# Designing a minibinder against a tRNA deacylase: a residue-by-residue account

The target is Cys-tRNA(Pro)/Cys-tRNA(Cys) deacylase from Gammaproteobacteria, an enzyme that removes cysteine wrongly attached to tRNA(Pro). The binder is an 81-residue helical minibinder. Every structure and every change in binding described here is a computer model's prediction; none was measured.

Target sequence: MTPAIRFLKHIGSEFKVHTYECNVSDDFGKHCAEQLRMEKGKVFKTLLIQHGTQAVTAIIPVNMHLNLKASAKAAHLKHAIMMNPKDAERVTGYKLGGISPFAQKKVLPTLLDESAFLYPSILVSGGKRGVSVEISPQALVQLLDASVAAISDK

Starting binder sequence: SEEEAVERFTIAVFRAFKRGVEKGGSYDALIDILREALRRTSDPDLRRKLRRAIRRLREKQRRGEKPKGLLQILFNILVED

Modelled complex:
């Protein structure tokens, strides 16, 4: 049981766990959407950005690109860059392709792309490859103290 | 079992703390929830974790940090520690 799922169980939130075969080396979120036959806009990836020693988690649809300028503004940073993959694994305690926004080792300010509210529920990583969690965007915001903003491009 | 009772109590603490966060509780109010839990448990490990959680929240309060992400901080200390 991943830390993310253990957290959600302990806190008593309503969520669903989805499992699927994960045999890819990249594009993990798009693969998740395809395997679960979910609309890609409903499946979200968890990315990390930084400015100096300040780190922020950003949650956007798998079929979108992160708008770094908008994300930095929403997080009250002068600017931001993508955190390198090894640092993201170390900071969160998860492996790439399995980074959950829940129960990260270091608790970070968190941004959720506003498109999440187009759906009654969204999917995020459950904390390992082949495991996703379906949860309402309202619950996600409440549990993570996430800020909602327009932070994705396509 | 005693382990099951400690787990149920830990879950109750989490849920009381969650309600405090939902009400917009101050650091003082949230720390008071943890202090009440500390008074009510004799489990040595849980008591150590509760004291650590209280210390962490006081440190954040002293630094003037906004009370954000506290549910996950508490989980990391009480469960994943």
């Amino acid at each position: 049981m991943t830390p993310a799922i253990r957290f959600l169980k302990h806190i008593g939130s309503e969520f669903k766990v989805h499992t699927y075969e994960c045999n890819v080396s990249d594009d993990f979120g798009k693969h998740c959407a395809e395997q679960l036959r979910m609309e890609k806009g409903k499946v979200f990836k968890t990315l990390l950005i930084q400015h100096g020693t300040q780190a922020v988690t950003a949650i956007i649809p798998v079929n979108m690109h992160l708008n770094l300028k908008a994300s930095a503004k929403a997080a009250h940073l002068k600017h931001a860059i993508m955190m390198n993959p090894k640092d993201a694994e170390r900071v969160t305690g998860y492996k790439l392709g399995g980074i959950s926004p829940f129960a990260q080792k270091k608790v970070l300010p968190t941004l959720l792309d506003e498109s999440a509210f187009l759906y009654p529920s969204i999917l995020v990583s459950g904390g390992k490859r082949g495991v996703s969690v379906e949860i309402s965007p309202q619950a996600l915001v409440q549990l993570l103290d996430a800020s909602v903003a327009a932070i994705s491009d396509k | 079992s005693e382990e099951e009772a400690v787990e149920r109590f830990t879950i109750a603490v989490f849920r009381a703390f969650k309600r405090g966060v939902e009400k917009g509780g101050s650091y003082d109010a949230l720390i008071d929830i943890l202090r009440e839990a500390l008074r009510r448990t004799s489990d040595p490990d849980l008591r150590r974790k509760l004291r650590r959680a209280i210390r962490r929240l006081r440190e954040k309060q002293r630094r003037g940090e906004k009370p954000k992400g506290l549910l996950q901080i508490l989980f990391n200390i009480l469960v994943e520690d």

## The site

The binder used two helices and a loop. Its helix 4 lay against a target helix containing Pro3, Arg6, Phe7 and His10, and against a target loop running from Phe102 to Val107. Its helix 1 covered the target's His10 and Ile11 and reached Gln142. The binder's loop before helix 4 met the target's Asp145. The surface is mixed: greasy patches sit beside charged side chains and exposed backbone.

Each trial replaced one or two binder residues in the incumbent, the best design so far.

## Helix 4 against Arg6, Phe7 and His10

Trial 1 was F75Y. Phe75, on the binder's helix 4, rested against the target's Arg6, Phe7, His10 and Ala103. The replacement scored far below the incumbent in the prediction, so the starting design stayed. Tyr75 formed a hydrogen bond with the target's His10 but lost its contacts with Arg6 and Ala103. The added hydroxyl probably suited this largely greasy contact poorly.

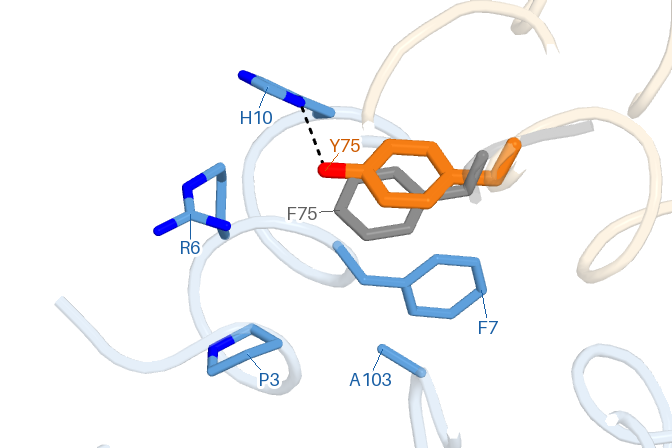
Close-up of F75Y, with the old side chain in gray, the new one in orange and target residues Pro3, Arg6, Phe7, His10 and Ala103 in blue. Each close-up shows one of several predicted models, with close polar atoms joined by dashes; the text counts only contacts that most of the models share.

Trial 2 combined D32A and E80M. Asp32, on helix 2, had no steady target contact. Glu80, near the end of helix 4, lay against the target's Pro3 and formed a salt bridge with its Arg6. The pair came out ahead in the prediction and became the incumbent. Met80 kept the Pro3 contact but gave up the salt bridge. An uncharged, greasy side chain may suit this edge better than an exposed ion pair, though D32A could have contributed.

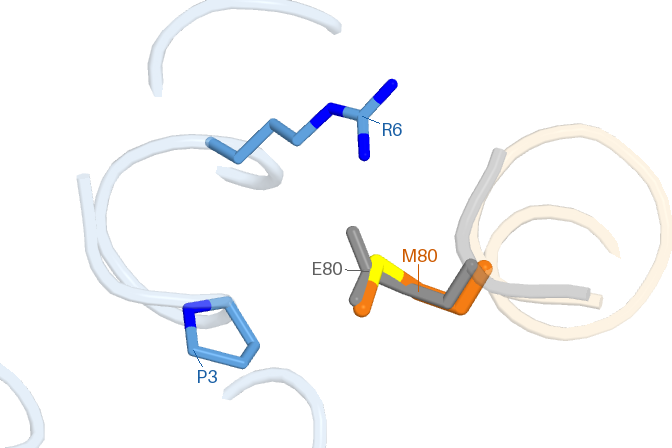
Close-up of E80M beside target residues Pro3 and Arg6.

Trial 3 combined K18R and F75Y in that new background. Lys18, on helix 1, touched the target's Ile11; Phe75 had the same four neighbors as before. The modelled interaction was about as strong as the incumbent's, which stayed in place. Arg18 kept the Ile11 contact and added a side-chain hydrogen bond to that residue's backbone. Tyr75 bonded to His10 and to the backbone of Phe7, again without touching Arg6 or Ala103. The new polar contacts may have offset the lost ones, but the pair cannot show which replacement mattered.

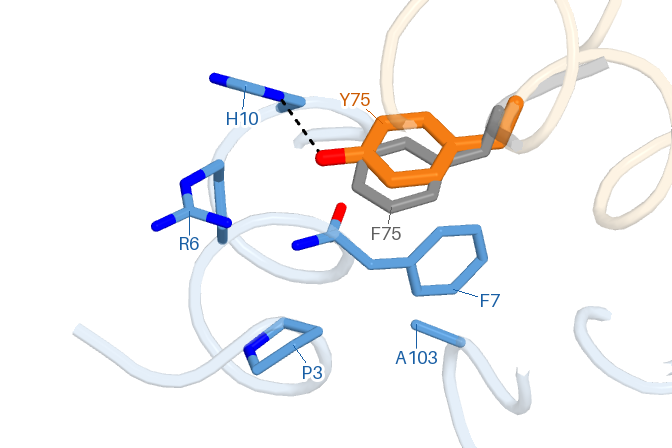
Close-up of F75Y beside target residues Pro3, Arg6, Phe7, His10 and Ala103.

## The binder's loop and the middle of helix 4

Trial 4 combined E7S and L70H. Glu7, on helix 1, made only slight contact with the target's His10, and Leu70, at the start of helix 4, only slight contact with Asp145. Even so, the variant fell far behind in the prediction, and the incumbent stayed. Ser7 lost its contact, His70 kept its slight one, and the binder's Asn76 lost a hydrogen bond to the backbone of the target's Lys105. These small changes do not explain so large a drop.

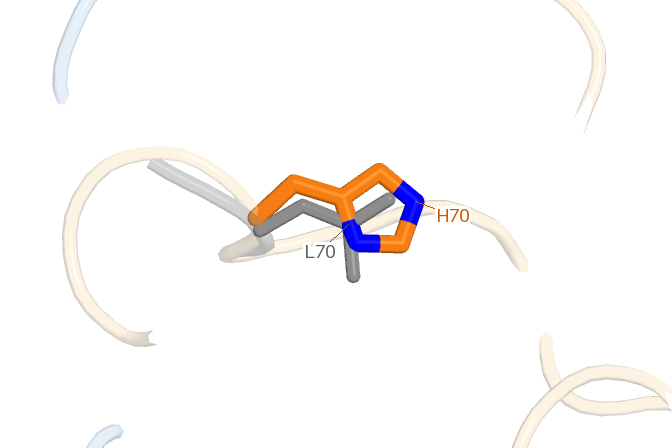
Close-up of L70H, where no target residue is close enough to be drawn.

Trial 5 combined Q72R and F75L. Gln72, on helix 4, lay against the target's Phe7, Val107 and Leu144, and its side chain hydrogen-bonded to the backbone of Ala103. Phe75 still sat among Arg6, Phe7, His10 and Ala103. The pair scored far below the incumbent, which was kept. The model could not place either new side chain reliably. Arginine brings a charge to a partly greasy spot, and leucine lacks an aromatic ring; either could have hurt.

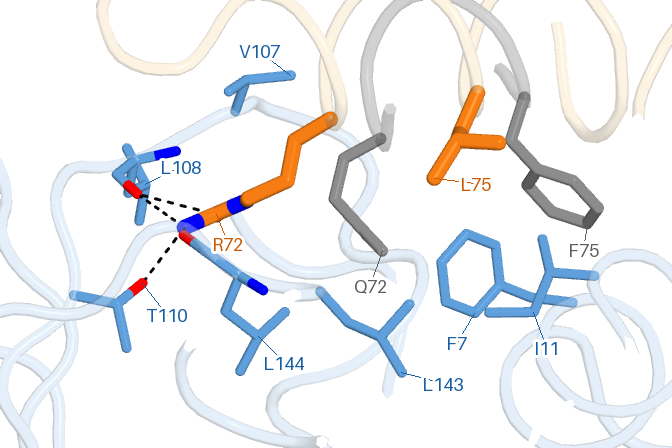
Close-up of Q72R and F75L near target residues Phe7, Ile11, Val107, Leu108, Thr110, Leu143 and Leu144.

## Where helix 1 and helix 4 meet His10

Trial 6 combined F14S and F75W. Phe14, on helix 1, covered the target's His10 and Ile11, while Phe75 held its usual four contacts. The prediction put this pair ahead, and it became the incumbent. Ser14 hydrogen-bonded to His10 and gave up Ile11; Trp75 kept all four of the old contacts and added Pro3. A small polar residue beside His10 and a larger ring at 75 were both plausible sources of the gain, and this trial could not separate them.

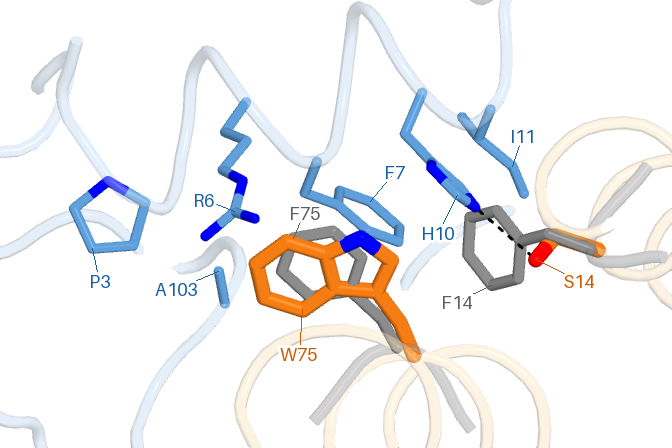
Close-up of F75W and F14S beside target residues Pro3, Arg6, Phe7, His10, Ile11 and Ala103.

Trial 7 combined S14T and E22H. Ser14 had its contact and hydrogen bond with the target's His10, and Glu22, further along helix 1, lightly touched Gln142. The modelled interaction became far weaker, leaving the incumbent unchanged. Thr14 moved its contact from His10 to Ile11, while His22 formed a hydrogen bond with Gln142. Losing the polar match at His10 may have mattered, but the new bond at Gln142 makes the size of the drop hard to explain.

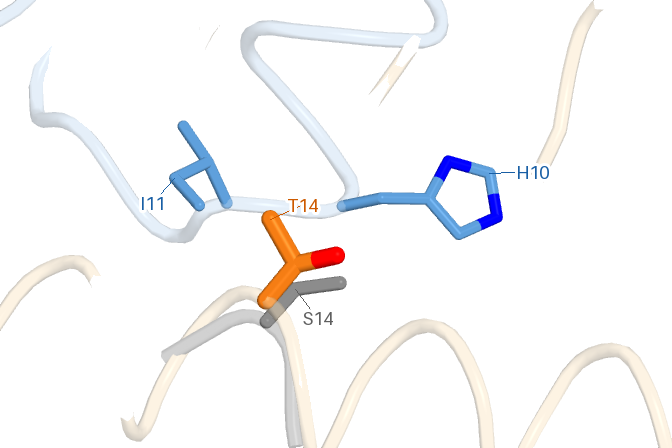
Close-up of S14T beside target residues His10 and Ile11.

## The polar pair on helix 4

Trial 8 combined Q72F and N76L. Gln72 touched the target's Phe7, Val107 and Leu144. One turn along helix 4, Asn76 used its side chain to hydrogen-bond to the backbone of Gln104 and Lys105. The variant came out far behind, and the incumbent stayed. Neither new side chain had a dependable modelled position. Leucine cannot make asparagine's side-chain hydrogen bonds, a likely part of the loss, though Q72F was changed too.

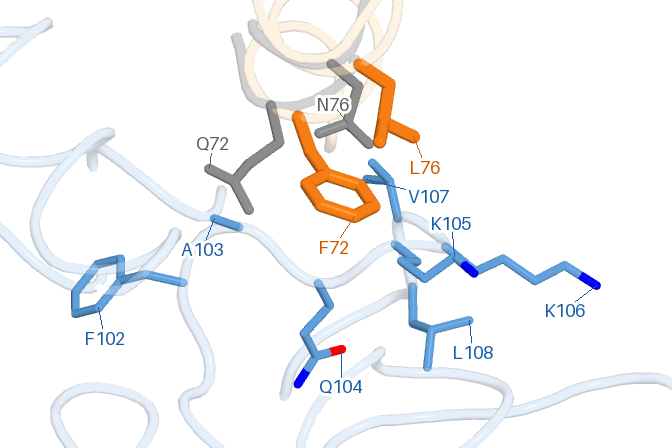
Close-up of Q72F and N76L, laid onto the earlier design's pose, near target residues Phe102, Ala103, Gln104, Lys105, Lys106, Val107 and Leu108.

## Position 75 and its neighbors

Trial 9 was W75F alone. Trp75 touched the target's Pro3, Arg6, Phe7, His10 and Ala103. With the replacement, the design scored above the incumbent and took its place. Phe75 gave up only Pro3, while the binder's Val79 regained Arg6 and His10 and Met80 gained Arg6. The smaller ring probably left more room for these neighbors. The new incumbent differed from the one set in trial 2 only by F14S, so the two successive gains also favored Ser14 over Phe14.

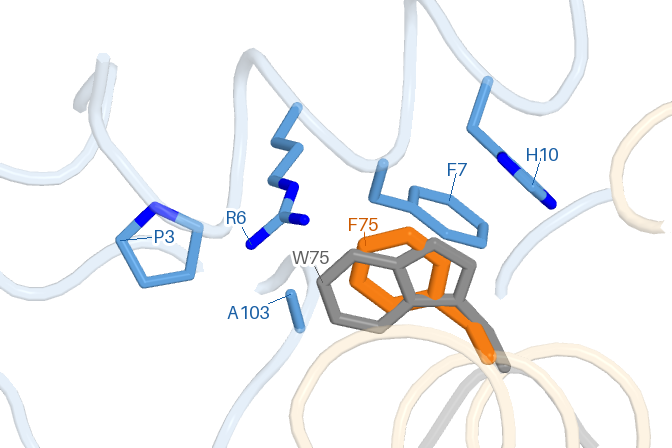
Close-up of W75F beside target residues Pro3, Arg6, Phe7, His10 and Ala103.

Trial 10 combined I11T and F75Y. Ile11, on the binder's helix 1, lay against the target's His10; Phe75 touched Arg6, Phe7, His10 and Ala103. The prediction placed the variant behind, and the incumbent remained. Thr11 made only slight contact with His10. Tyr75 hydrogen-bonded to the backbone of Phe7 but lost Arg6 and Ala103. Both replacements added polarity where greasy contact had been, which may explain the loss.

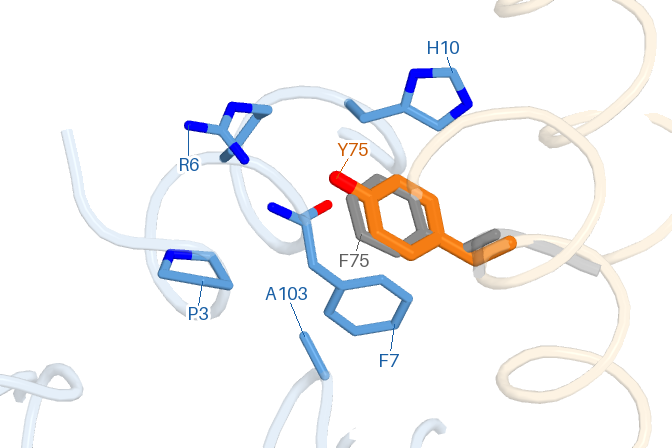
Close-up of F75Y beside target residues Pro3, Arg6, Phe7, His10 and Ala103.

Trial 11 combined K66P and I73L. Lys66, in the binder's loop, had no steady target contact, and Ile73, on helix 4, touched the target's Val107. The variant scored level with the incumbent, which was retained. Pro66 also made no steady contact, and Leu73 only brushed Val107. Isoleucine and leucine are similar in size and greasiness, which fits the small effect.

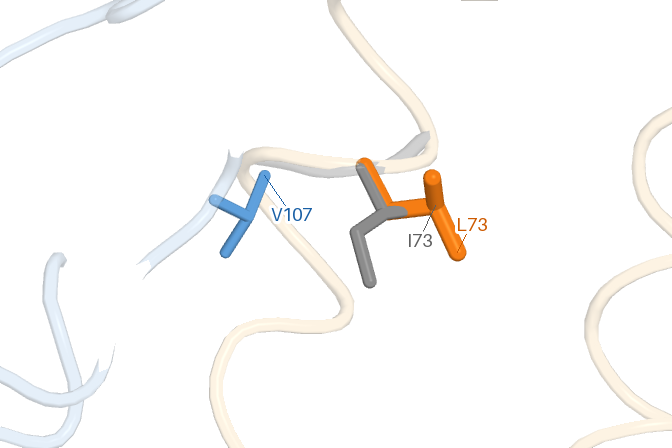
Close-up of I73L beside target residue Val107.

Trial 12 combined F75S and V79H. Phe75 held its four contacts, and Val79, one turn further along, touched the target's Arg6 and His10. The modelled interaction weakened greatly, so the incumbent stayed. Neither replacement settled into a reliable position. Serine is far too small to replace phenylalanine's greasy surface, a probable cause, although V79H may have added to the damage.

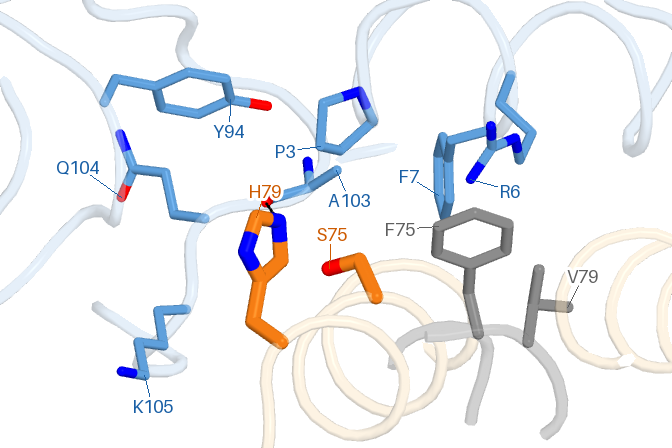
Close-up of F75S and V79H near target residues Pro3, Arg6, Phe7, Tyr94, Ala103, Gln104 and Lys105.

## Side chains that reach the target's backbone

Trial 13 combined R15H and N76E. Arg15, on helix 1, hydrogen-bonded through its side chain to the backbone of the target's Lys9 and His10 and rested on Ile11. Asn76 bonded to the backbone of Gln104. The pair finished far behind in the prediction, and the incumbent held. His15 kept only the His10 bond and the Ile11 contact; Glu76 had no steady contact. The lost hydrogen bonds probably contributed, but the two positions cannot be separated.

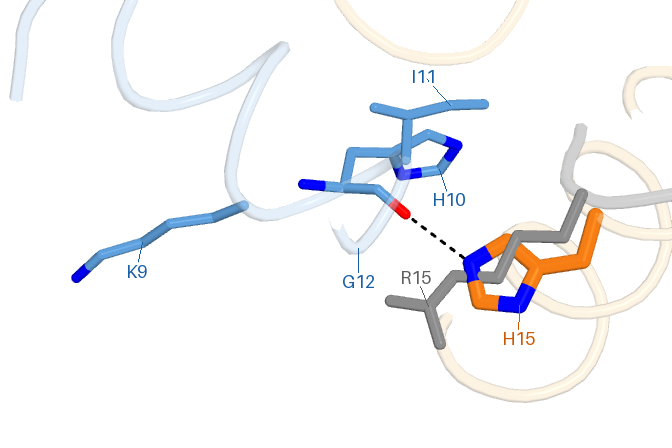
Close-up of R15H beside target residues Lys9, His10, Ile11 and Gly12.

Trial 14 combined P67K and F75L. Pro67, in the binder's loop, only grazed the target's Asp145, whereas Phe75 had its full set of contacts. The variant scored far below the incumbent, which stayed. Neither new side chain could be placed with confidence. Leucine's missing aromatic ring is a likely factor, with P67K an unresolved second one.

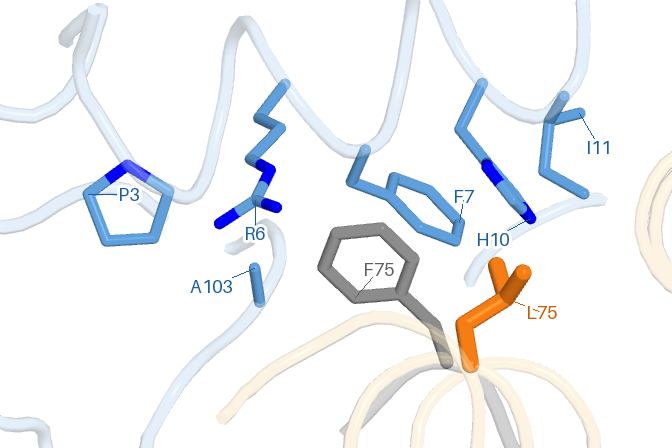
Close-up of F75L, laid onto the earlier design's pose, near target residues Pro3, Arg6, Phe7, His10, Ile11 and Ala103.

Trial 15 combined S14L and L71I. Ser14 touched and hydrogen-bonded to the target's His10; Leu71, on helix 4, lay against Phe7 and Ile11. The prediction showed no clear difference, and the incumbent was kept. Leu14 still touched His10 but lost the hydrogen bond, while Ile71 kept both of its contacts. Greasy contact may partly stand in for the bond at position 14.

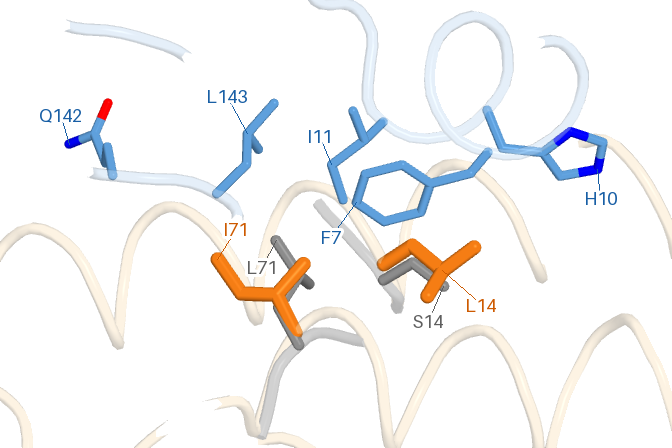
Close-up of L71I and S14L beside target residues Phe7, His10, Ile11, Gln142 and Leu143.

Trial 16 combined R15E and G69A. Arg15 again bonded to the backbone of Lys9 and His10 and touched Ile11. Gly69, in the binder's loop, formed a hydrogen bond to the target's Asp145 through its own backbone. The variant came out far behind, leaving the incumbent in place. Glu15 had no steady contact, while Ala69 kept the backbone bond. Reversing the charge at position 15 is the likelier cause, though G69A was not tested alone.

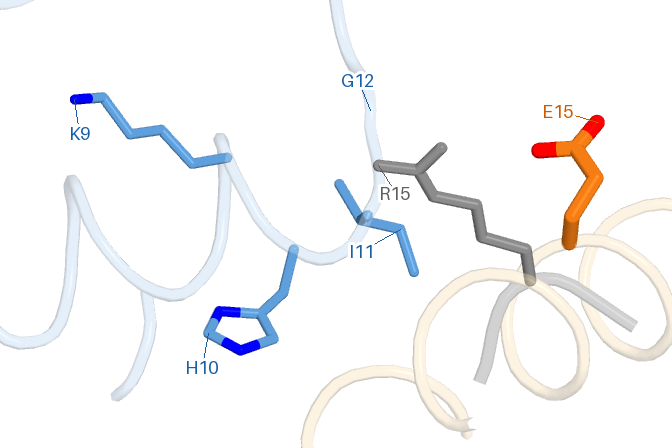
Close-up of R15E beside target residues Lys9, His10, Ile11 and Gly12.

## The final design

The best design was the incumbent set in trial 9. It carried F14S, D32A and E80M, kept the original Phe75, and scored far above the starting design in the prediction.

Final binder sequence: SEEEAVERFTIAVSRAFKRGVEKGGSYDALIAILREALRRTSDPDLRRKLRRAIRRLREKQRRGEKPKGLLQILFNILVMD

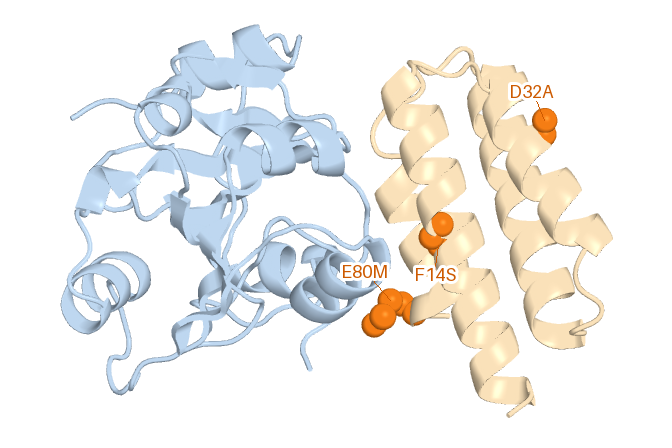
The whole final complex, with the target in pale blue, the binder in pale orange and the side chains that differ from the start as orange spheres.

## What this target wants from a binder

The predictions favor phenylalanine at position 75, against the target's Arg6, Phe7, His10 and Ala103. Tryptophan scored lower in a direct swap. Tyrosine lost alone in the starting design, drew level in one pair and lost in another. Leucine and serine appeared only in pairs that did far worse.

Around that ring, the helix 4 positions facing Phe7 and Val107 want greasy, branched side chains: leucine or isoleucine at 71 and 73 seemed interchangeable. Methionine at 80 looks better than glutamate near Pro3 and Arg6, with the doubt that D32A came with it.

Some positions call for polar side chains that reach the target's backbone. Asn76 serves the loop at Gln104, Gln72 combines greasy contact with a hydrogen bond to Ala103, and Arg15 serves Lys9 and His10. All replacements there did far worse, but always with a partner. The safer course is to keep these residues and avoid a negative charge at 15 or 76.

Beside His10, small, polar Ser14 is favored over phenylalanine. Leucine looked tolerable in a pair, while the pair containing threonine did much worse. Finally, the large loss with E7S and L70H is a warning that residues with little target contact can still matter.